A nanobody against a 2Fe-2S iron-sulfur cluster binding protein

This site asks a binder to cover greasy side chains that lie among charged and polar ones. A tyrosine and isoleucines share the strands with arginine and aspartate, and the neighbouring loops add more acids. Burying nonpolar surface generally pays, but burying a polar group without a partner has a cost. The target is a 2Fe-2S iron-sulfur cluster binding domain-containing protein from a Saprospiraceae bacterium, possibly just one domain of it. All structures here are computed, and the effect of each mutation is inferred from the predicted interface rather than measured.

Target: MEWLTVYIRDKNQIDHAIQIPNEASYSLMELLKASELPILGTCGGMALCASCHIYVHSENILPGMKDAEELLLDSLVNSQTNSRLSCQIPVGDYLDQLIIEIADQ

Starting nanobody: QVQLQESGGGLVQAGGSLRLSCAASGRTDSIYTMGWFRQAPGKEREFVAAISTYFTFTKYVDSVKGRFTISRDNSKNTVYLEMNSLKPEDTAVYYCGARISNRGLNMEPETVNYWGQGTQVTVSS

In silico complex, binder last:
Amino acid sequence: MEWLTVYIRDKNQIDHAIQIPNEASYSLMELLKASELPILGTCGGMALCASCHIYVHSENILPGMKDAEELLLDSLVNSQTNSRLSCQIPVGDYLDQLIIEIADQ
Amino acid sequence: QVQLQESGGGLVQAGGSLRLSCAASGRTDSIYTMGWFRQAPGKEREFVAAISTYFTFTKYVDSVKGRFTISRDNSKNTVYLEMNSLKPEDTAVYYCGARISNRGLNMEPETVNYWGQGTQVTVSS
């Protein structure tokens, strides 16, 4: 099983490095939730897509945004040009060395 | 462009410590990753450690984990490599490298945009 490294700045501006399995059946959100990041528990249980909103800081070439993702991000007050929804990003080789920030206001 | 100047190399006994410095000048705000590499005679240049310039992420080659620490001082545009518990196997020319693209911390020599001239580290047994 191949492992990927993802670098994450959480809501409290604390930086984490995590290892995720390269398993295409998962989304990035699912593997972020499975990680034991001690300060991410505040956003659990909400059905709103804003709970998976991230900023992508690295230059990885990710799968393109579908219309539904784009429309949802356009509705968020804190969206930026580097915004994605982590639930809409399947796990794949392109995630290795990804640098992201968890969006929250 | 970017210029890198290493310093701090020298001769040290096994078990000893050294601190290398890499001063960056020029368009330093374009640098996303800085790192240290080393090259022993007859070997290829190998990655040692990297640090992000806009975040706090670091990465080390396994053989130096727990012994070497990379750090930086943005006010001086300087990156350091603190080397403890040195072994004869650490003997090499140490090079500072800078990368202007934000592509994580896997710094392959081929992806480095700017190199310093190198500083010799010799660890005697």
């Amino acid at each position: 099983m191949e492992w990927l490294t993802v670098y994450i700045r959480d809501k409290n501006q604390i930086d984490h490095a995590i290892q995720i399995p390269n398993e295409a059946s998962y989304s990035l959100m699912e593997l972020l939730k499975a990680s034991e990041l001690p300060i991410l528990g505040t956003c659990g249980g909400m059905a709103l897509c804003a709970s998976c909103h991230i900023y992508v800081h690295s230059e990885n070439i990710l799968p393109g945004m579908k219309d539904a993702e784009e429309l949802l991000l356009d509705s968020l007050v804190n969206s930026q040009t580097n915004s994605r929804l982590s639930c809409q990003i399947p796990v794949g080789d392109y995630l290795d060395q990804l640098i992201i920030e968890i969006a929250d206001q | 462009q970017v210029q890198l100047q290493e310093s701090g190399g020298g001769l040290v006994q096994a078990g000893g410590s050294l601190r290398l410095s890499c001063a960056a000048s020029g368009r330093t705000d374009s640098i996303y990753t800085m790192g240290w590499f080393r090259q022993a005679p007859g070997k290829e240049r190998e990655f040692v450690a990297a640090i992000s310039t806009y975040f706090t992420f670091t990465k080390y080659v396994d053989s130096v984990k727990g012994r070497f620490t990379i750090s930086r001082d943005n006010s001086k545009n300087t990156v350091y490599l603190e080397m403890n518990s040195l072994k004869p196997e650490d003997t090499a020319v140490y090079y500072c490298g800078a990368r202007i693209s934000n592509r994580g911390l896997n710094m392959e020599p081929e992806t480095v945009n700017y190199w310093g001239q190198g500083t010799q580290v010799t660890v005697s047994s």

Numbering runs sequentially along each chain, not by an antibody scheme. The nanobody's CDR2 loop (including positions 54 to 57) faces mainly the target's strands, while CDR3 (including 100 to 106) reaches mainly its loops. Mutations are always in the nanobody, and each variant is made from, and compared with, the best design so far.

The first variant is Y54N+F55V. Binder Y54 only grazes target R9, whereas F55 rests against target R9, H57 and I99. The modelled interface deteriorates sharply, leaving no reliable pose. Valine may be too short to span that patch, though either mutation could be responsible.

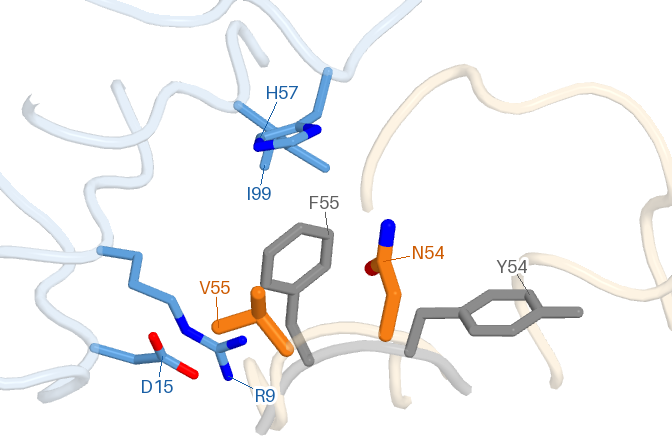
Y54N+F55V overlaid on the earlier pose near target R9, D15, H57 and I99, with old side chains gray, new ones orange and target residues blue. Here and below, any dashes link polar atoms that lie close in one sampled model; the text goes by what most predictions agree on, which may be fewer bonds.

F57W+N102L alters both loops. Binder F57 lies on target Y7, I8, D15 and H16. Binder N102 hydrogen-bonds to the target's H57 backbone, contacts S58, and bonds to E59 through its own backbone. The variant underperforms badly in silico and has no trustworthy placement. Leucine cannot replace an amide's hydrogen bond, and tryptophan may be too large.

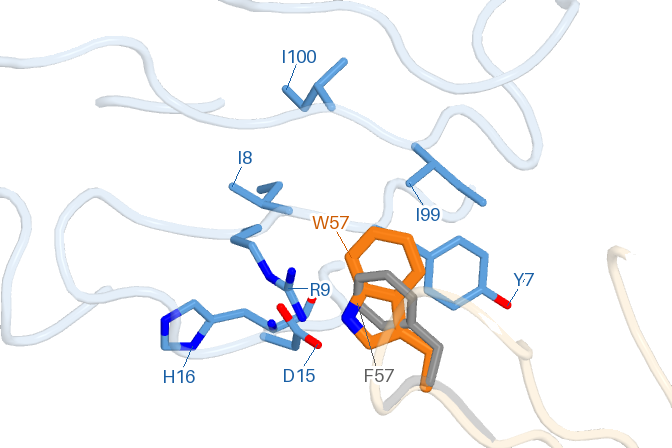
F57W overlaid on the earlier pose, with target Y7, I8, D15 and H16.

In R103L+L105I, the arginine being replaced skims target E59 and Q97, while the leucine contacts target Y7 and makes a backbone hydrogen bond to Q97. The pair is predicted to be severely damaging, with an uncertain pose. Isoleucine branches closer to the backbone and might distort the loop, but its effect is not isolated.

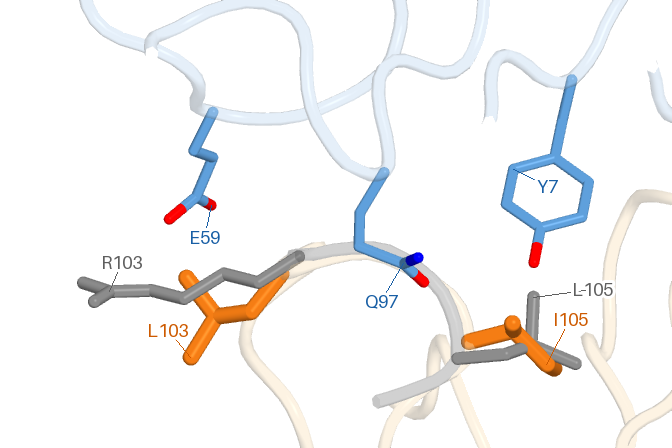
R103L+L105I beside target Y7, E59 and Q97.

F57I+N102V replaces the ring over target Y7 and the amide bonded to target H57. Affinity is expected to fall steeply, and no dependable pose emerges. Losing the flat aromatic face, the hydrogen bond, or both could explain this.

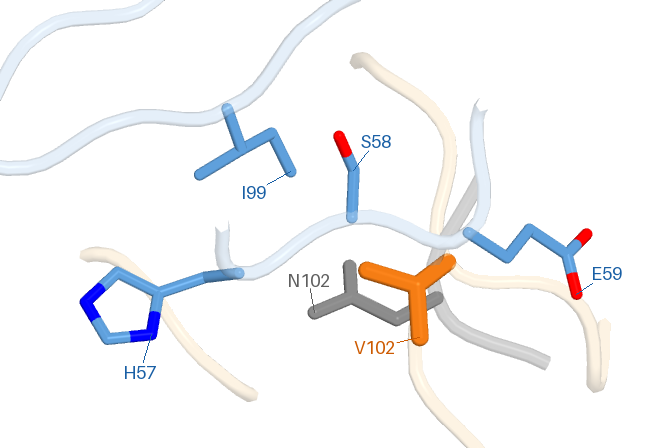
N102V beside target H57, S58, E59 and I99.

R103E reverses the charge of the side chain that skims target E59 and Q97. It underperforms in silico. The new glutamate sits close to target E59, so repulsion between like charges is the likely cause.

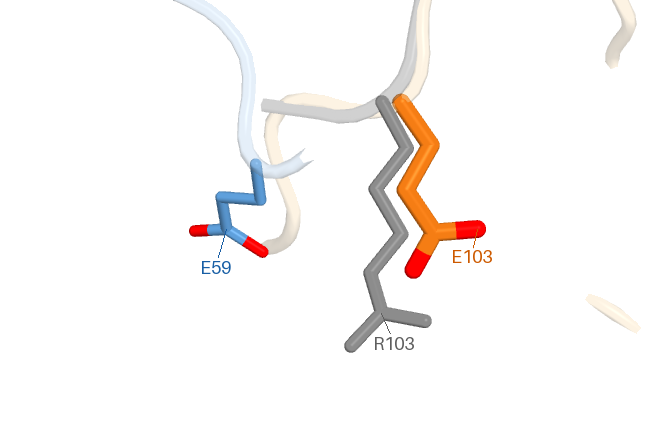
R103E beside target E59.

Next comes T56N+G104S. Binder T56 hydrogen-bonds to target D15 through both side chain and backbone, and G104 lightly brushes target Q97 and I99. The modelled interface deteriorates greatly and its geometry becomes uncertain. Asparagine may miss the hydroxyl's bond, or the glycine position may lack room for a side chain.

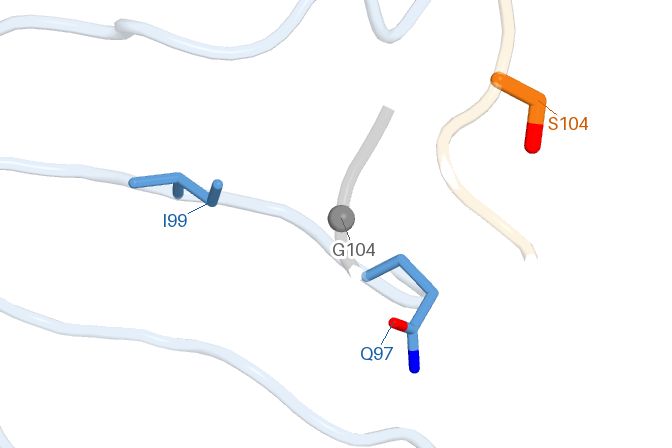
G104S overlaid on the earlier pose, with target Q97 and I99.

R103T puts a short, neutral residue in place of the arginine near target E59 and Q97. This variant outperforms the start in silico and becomes the best design so far. Threonine makes the same faint contacts, so they do not explain the gain. Perhaps it avoids both glutamate's repulsion and the cost of ordering a long arginine. R103T is carried forward.

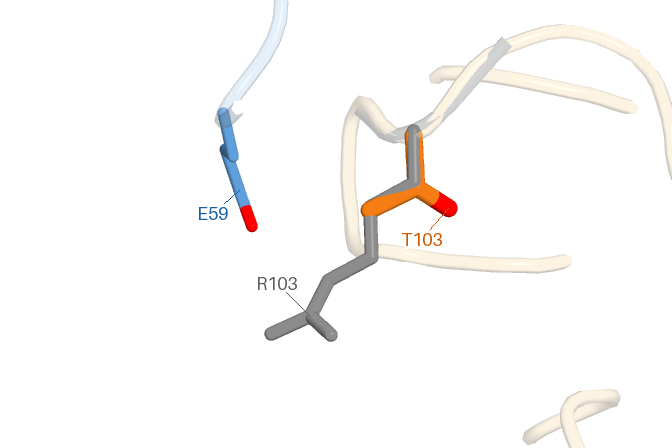
R103T beside target E59.

F55E+F57L removes both CDR2 phenylalanines, the first now covering target R9, D15, H57 and I99, the second Y7, I8, D15 and H16. The predicted damage is severe, and the nanobody finds no settled position. Glutamate might pair with target R9, but it would also approach D15, and much nonpolar surface is lost.

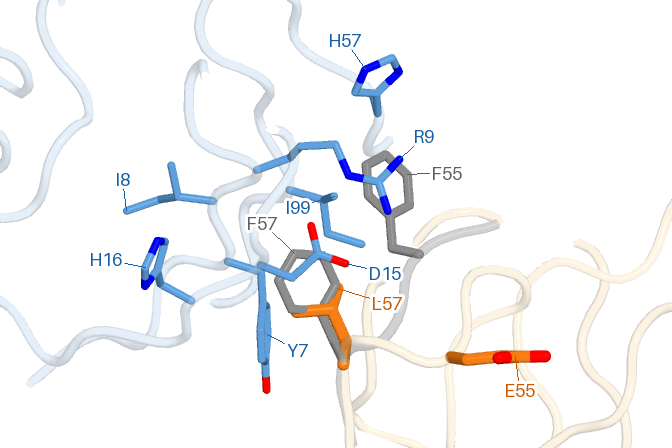
F55E+F57L overlaid on the earlier pose, with target Y7, R9, D15, H57 and I99.

F55L+L105I keeps both positions hydrophobic, exchanging the ring on target R9 and H57 and the leucine on target Y7. The variant underperforms by a wide margin in silico, without a credible pose. Shape apparently matters beyond greasiness at one position or both.

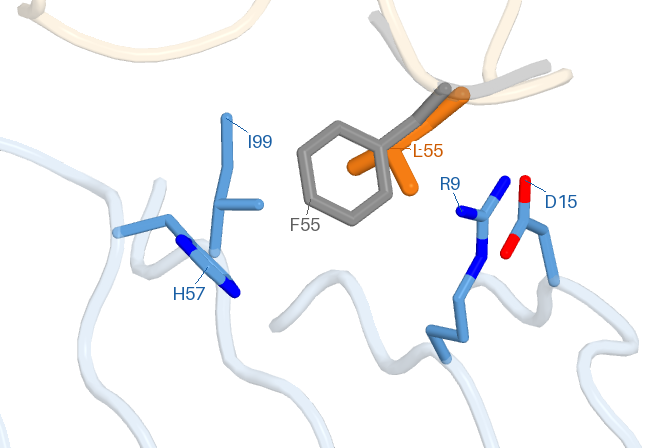
F55L overlaid on the earlier pose, with target R9, D15, H57 and I99.

N102D keeps the shape of the residue bound along target H57 to E59, but turns its amide into a carboxylate. This mutation alone is expected to reduce affinity drastically, and the pose is no longer well defined. Aspartate's side chain probably cannot donate the hydrogen bond to the target backbone, and it brings negative charge toward target E59.

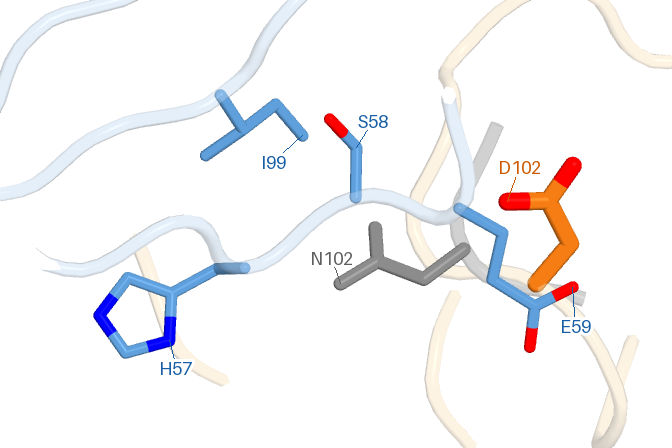
N102D beside target H57, S58, E59 and I99.

S101Y+N106F adds rings to CDR3. Binder S101 just reaches target E59, while N106 leans on target Q97 and hydrogen-bonds to it through the backbone. The modelled interface deteriorates heavily, with no convincing placement. Either ring may be too bulky for these polar loops.

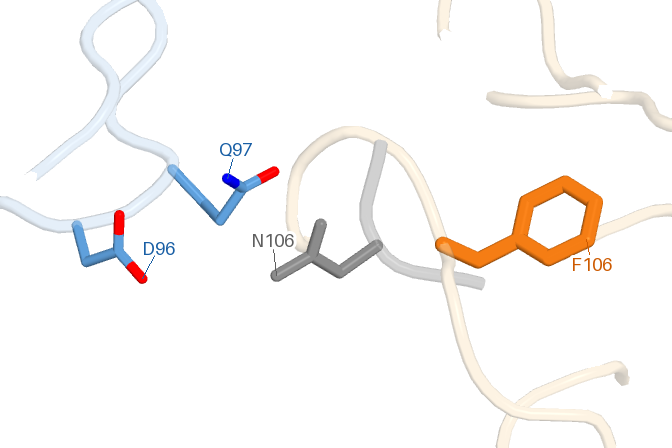
N106F overlaid on the earlier pose, with target D96 and Q97.

T56D changes only the threonine bonded to target D15. It is predicted to be highly damaging, and no reliable complex results. A hydroxyl donor gives way to a carboxylate facing another carboxylate, which plausibly trades a hydrogen bond for repulsion.

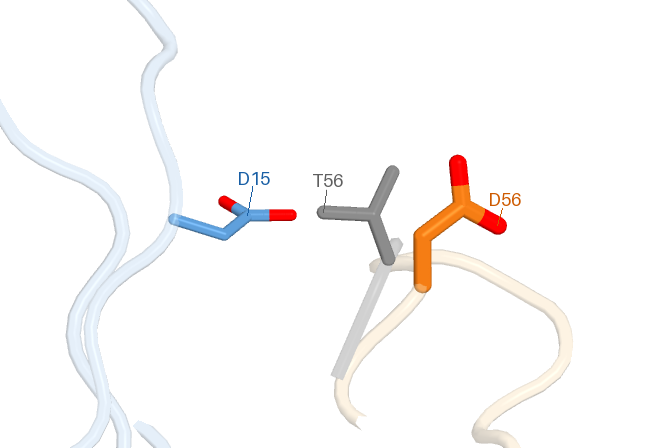
T56D overlaid on the earlier pose, with target D15.

S101R+G104L enlarges two small residues, the serine at the edge of target E59 and the glycine near target Q97 and I99. A large drop in affinity is expected, and the pose is unresolved. Arginine could in principle pair with target E59, but crowding or lost glycine flexibility may outweigh that.

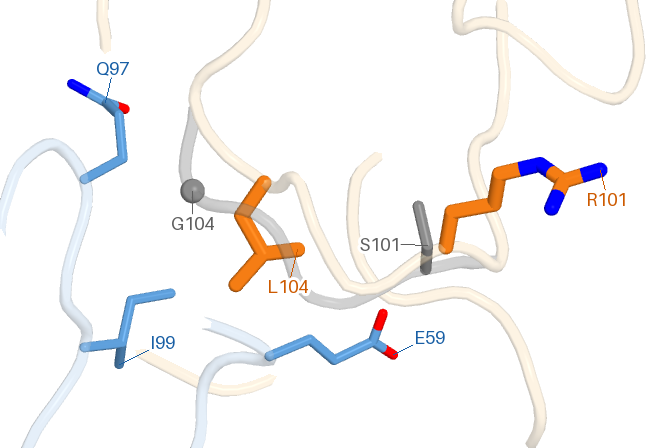
S101R+G104L overlaid on the earlier pose, with target E59, Q97 and I99.

G104R+L105V lengthens that same glycine and shortens the leucine on target Y7. In silico it underperforms severely, again with no trustworthy pose. Every replacement of binder G104 has fared poorly, which suggests a tight turn or little space, although each came with a second mutation.

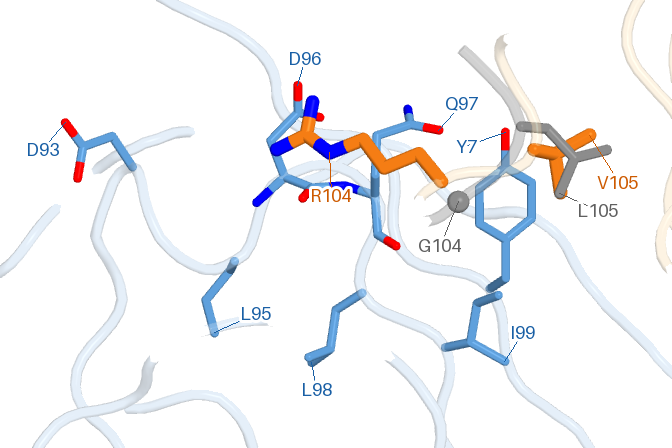
G104R+L105V overlaid on the earlier pose, with target Y7, D96, Q97 and I99.

F55L+S101H replaces the ring on target R9, D15, H57 and I99, along with the serine near target E59. The modelled interface deteriorates markedly and cannot be placed with confidence. Both variants containing F55L behave alike, consistent with a need for the ring, though not proof of it.

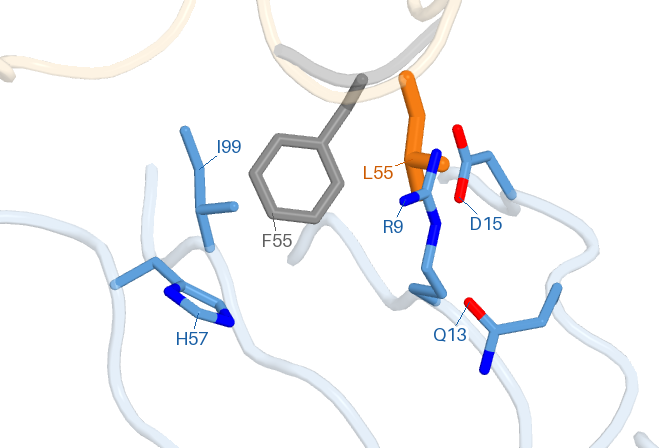
F55L overlaid on the earlier pose, with target R9, D15, H57 and I99.

Y54N+I100E changes the tyrosine that grazes target R9 and a binder isoleucine with no persistent target contact. The pair is predicted to be advantageous and is kept, joining R103T in the best design so far. N54 still only grazes target R9, and binder E100 has no steady partner, so the contacts offer no explanation and neither mutation can be credited alone. Since Y54N is compatible with a gain here, F55V looks the likelier culprit in the first variant.

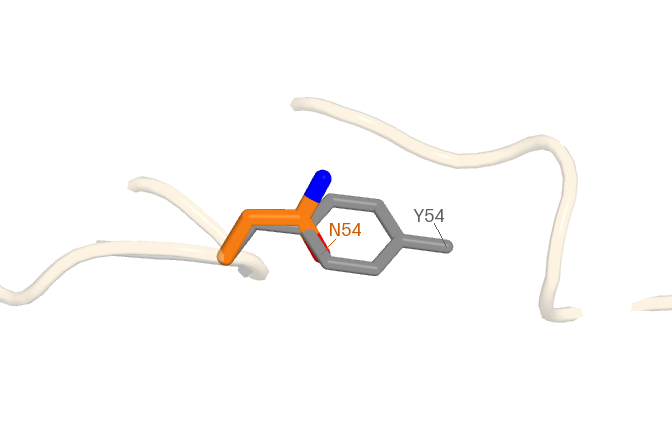
Y54N, with no target residue close enough to be drawn.

L105Y enlarges the leucine that contacts target Y7 and bonds through its backbone to Q97. It is expected to reduce affinity greatly. Tyrosine keeps those interactions and also reaches target I99, but binder N102 loses its packing against target E59. The larger ring may shift CDR3, so that a contact gained here costs a better one elsewhere.

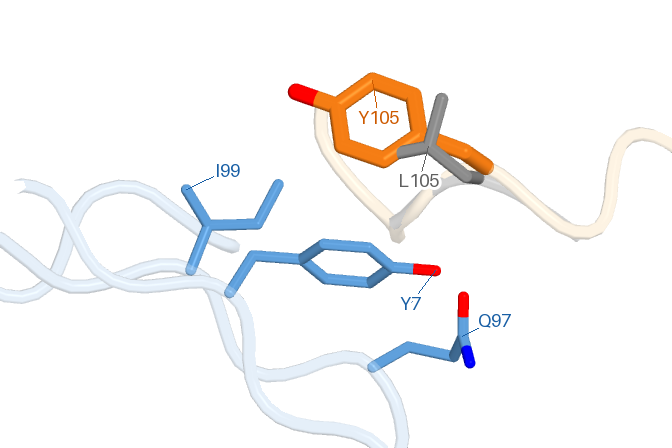
L105Y beside target Y7, Q97 and I99.

F55R+N106S puts a positive charge in place of the ring on target R9, D15, H57 and I99, and trims the asparagine on target Q97. The variant underperforms dramatically in silico, with no dependable pose. Arginine may be repelled by target R9, and serine offers Q97 less surface.

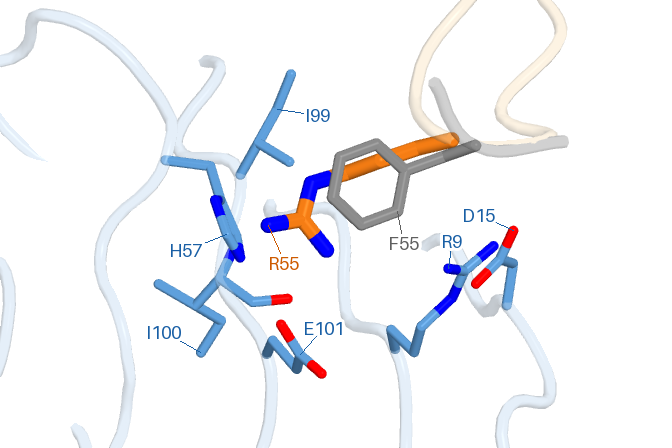
F55R overlaid on the earlier pose, with target R9, D15, H57 and I99.

The best design overall carries Y54N+I100E+R103T. It far outperforms the start in silico, although its predicted interface is only moderately confident. The main starting contacts persist, while binder F55 also reaches target D15, F57 reaches target I99, and both N102 and T103 rest against target E59.

Final nanobody: QVQLQESGGGLVQAGGSLRLSCAASGRTDSIYTMGWFRQAPGKEREFVAAISTNFTFTKYVDSVKGRFTISRDNSKNTVYLEMNSLKPEDTAVYYCGARESNTGLNMEPETVNYWGQGTQVTVSS

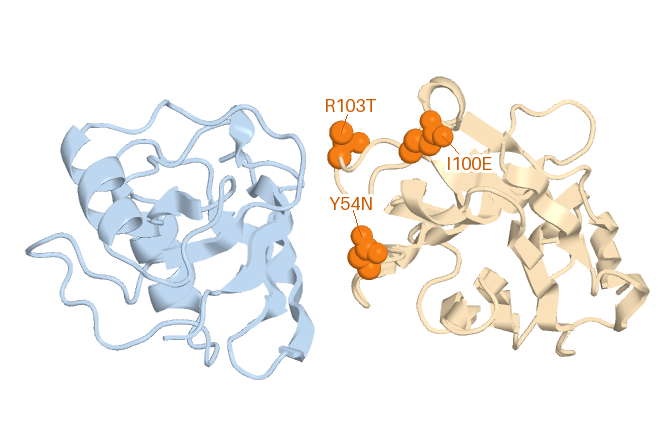
The final complex, with the target pale blue, the nanobody pale orange and the mutated side chains as orange spheres.

For this target, the predictions favor keeping the central contacts and adjusting their surroundings. In CDR2, that means phenylalanines at 55 and 57 over the patch around target Y7, R9, H57 and I99, with a hydroxyl donor at 56 for target D15. In CDR3, it means a neutral amide at 102 for the target's H57 backbone, a short neutral residue at 103, leucine at 105 against target Y7, and asparagine at 106 on target Q97, with 101 and 104 left small. The evidence for 55, 57, 101, 104 and 106 comes only from paired mutations and is less certain. The clearest things to avoid are acids at 56, 102 or 103, close to target D15 or E59, and a bulky ring at 105.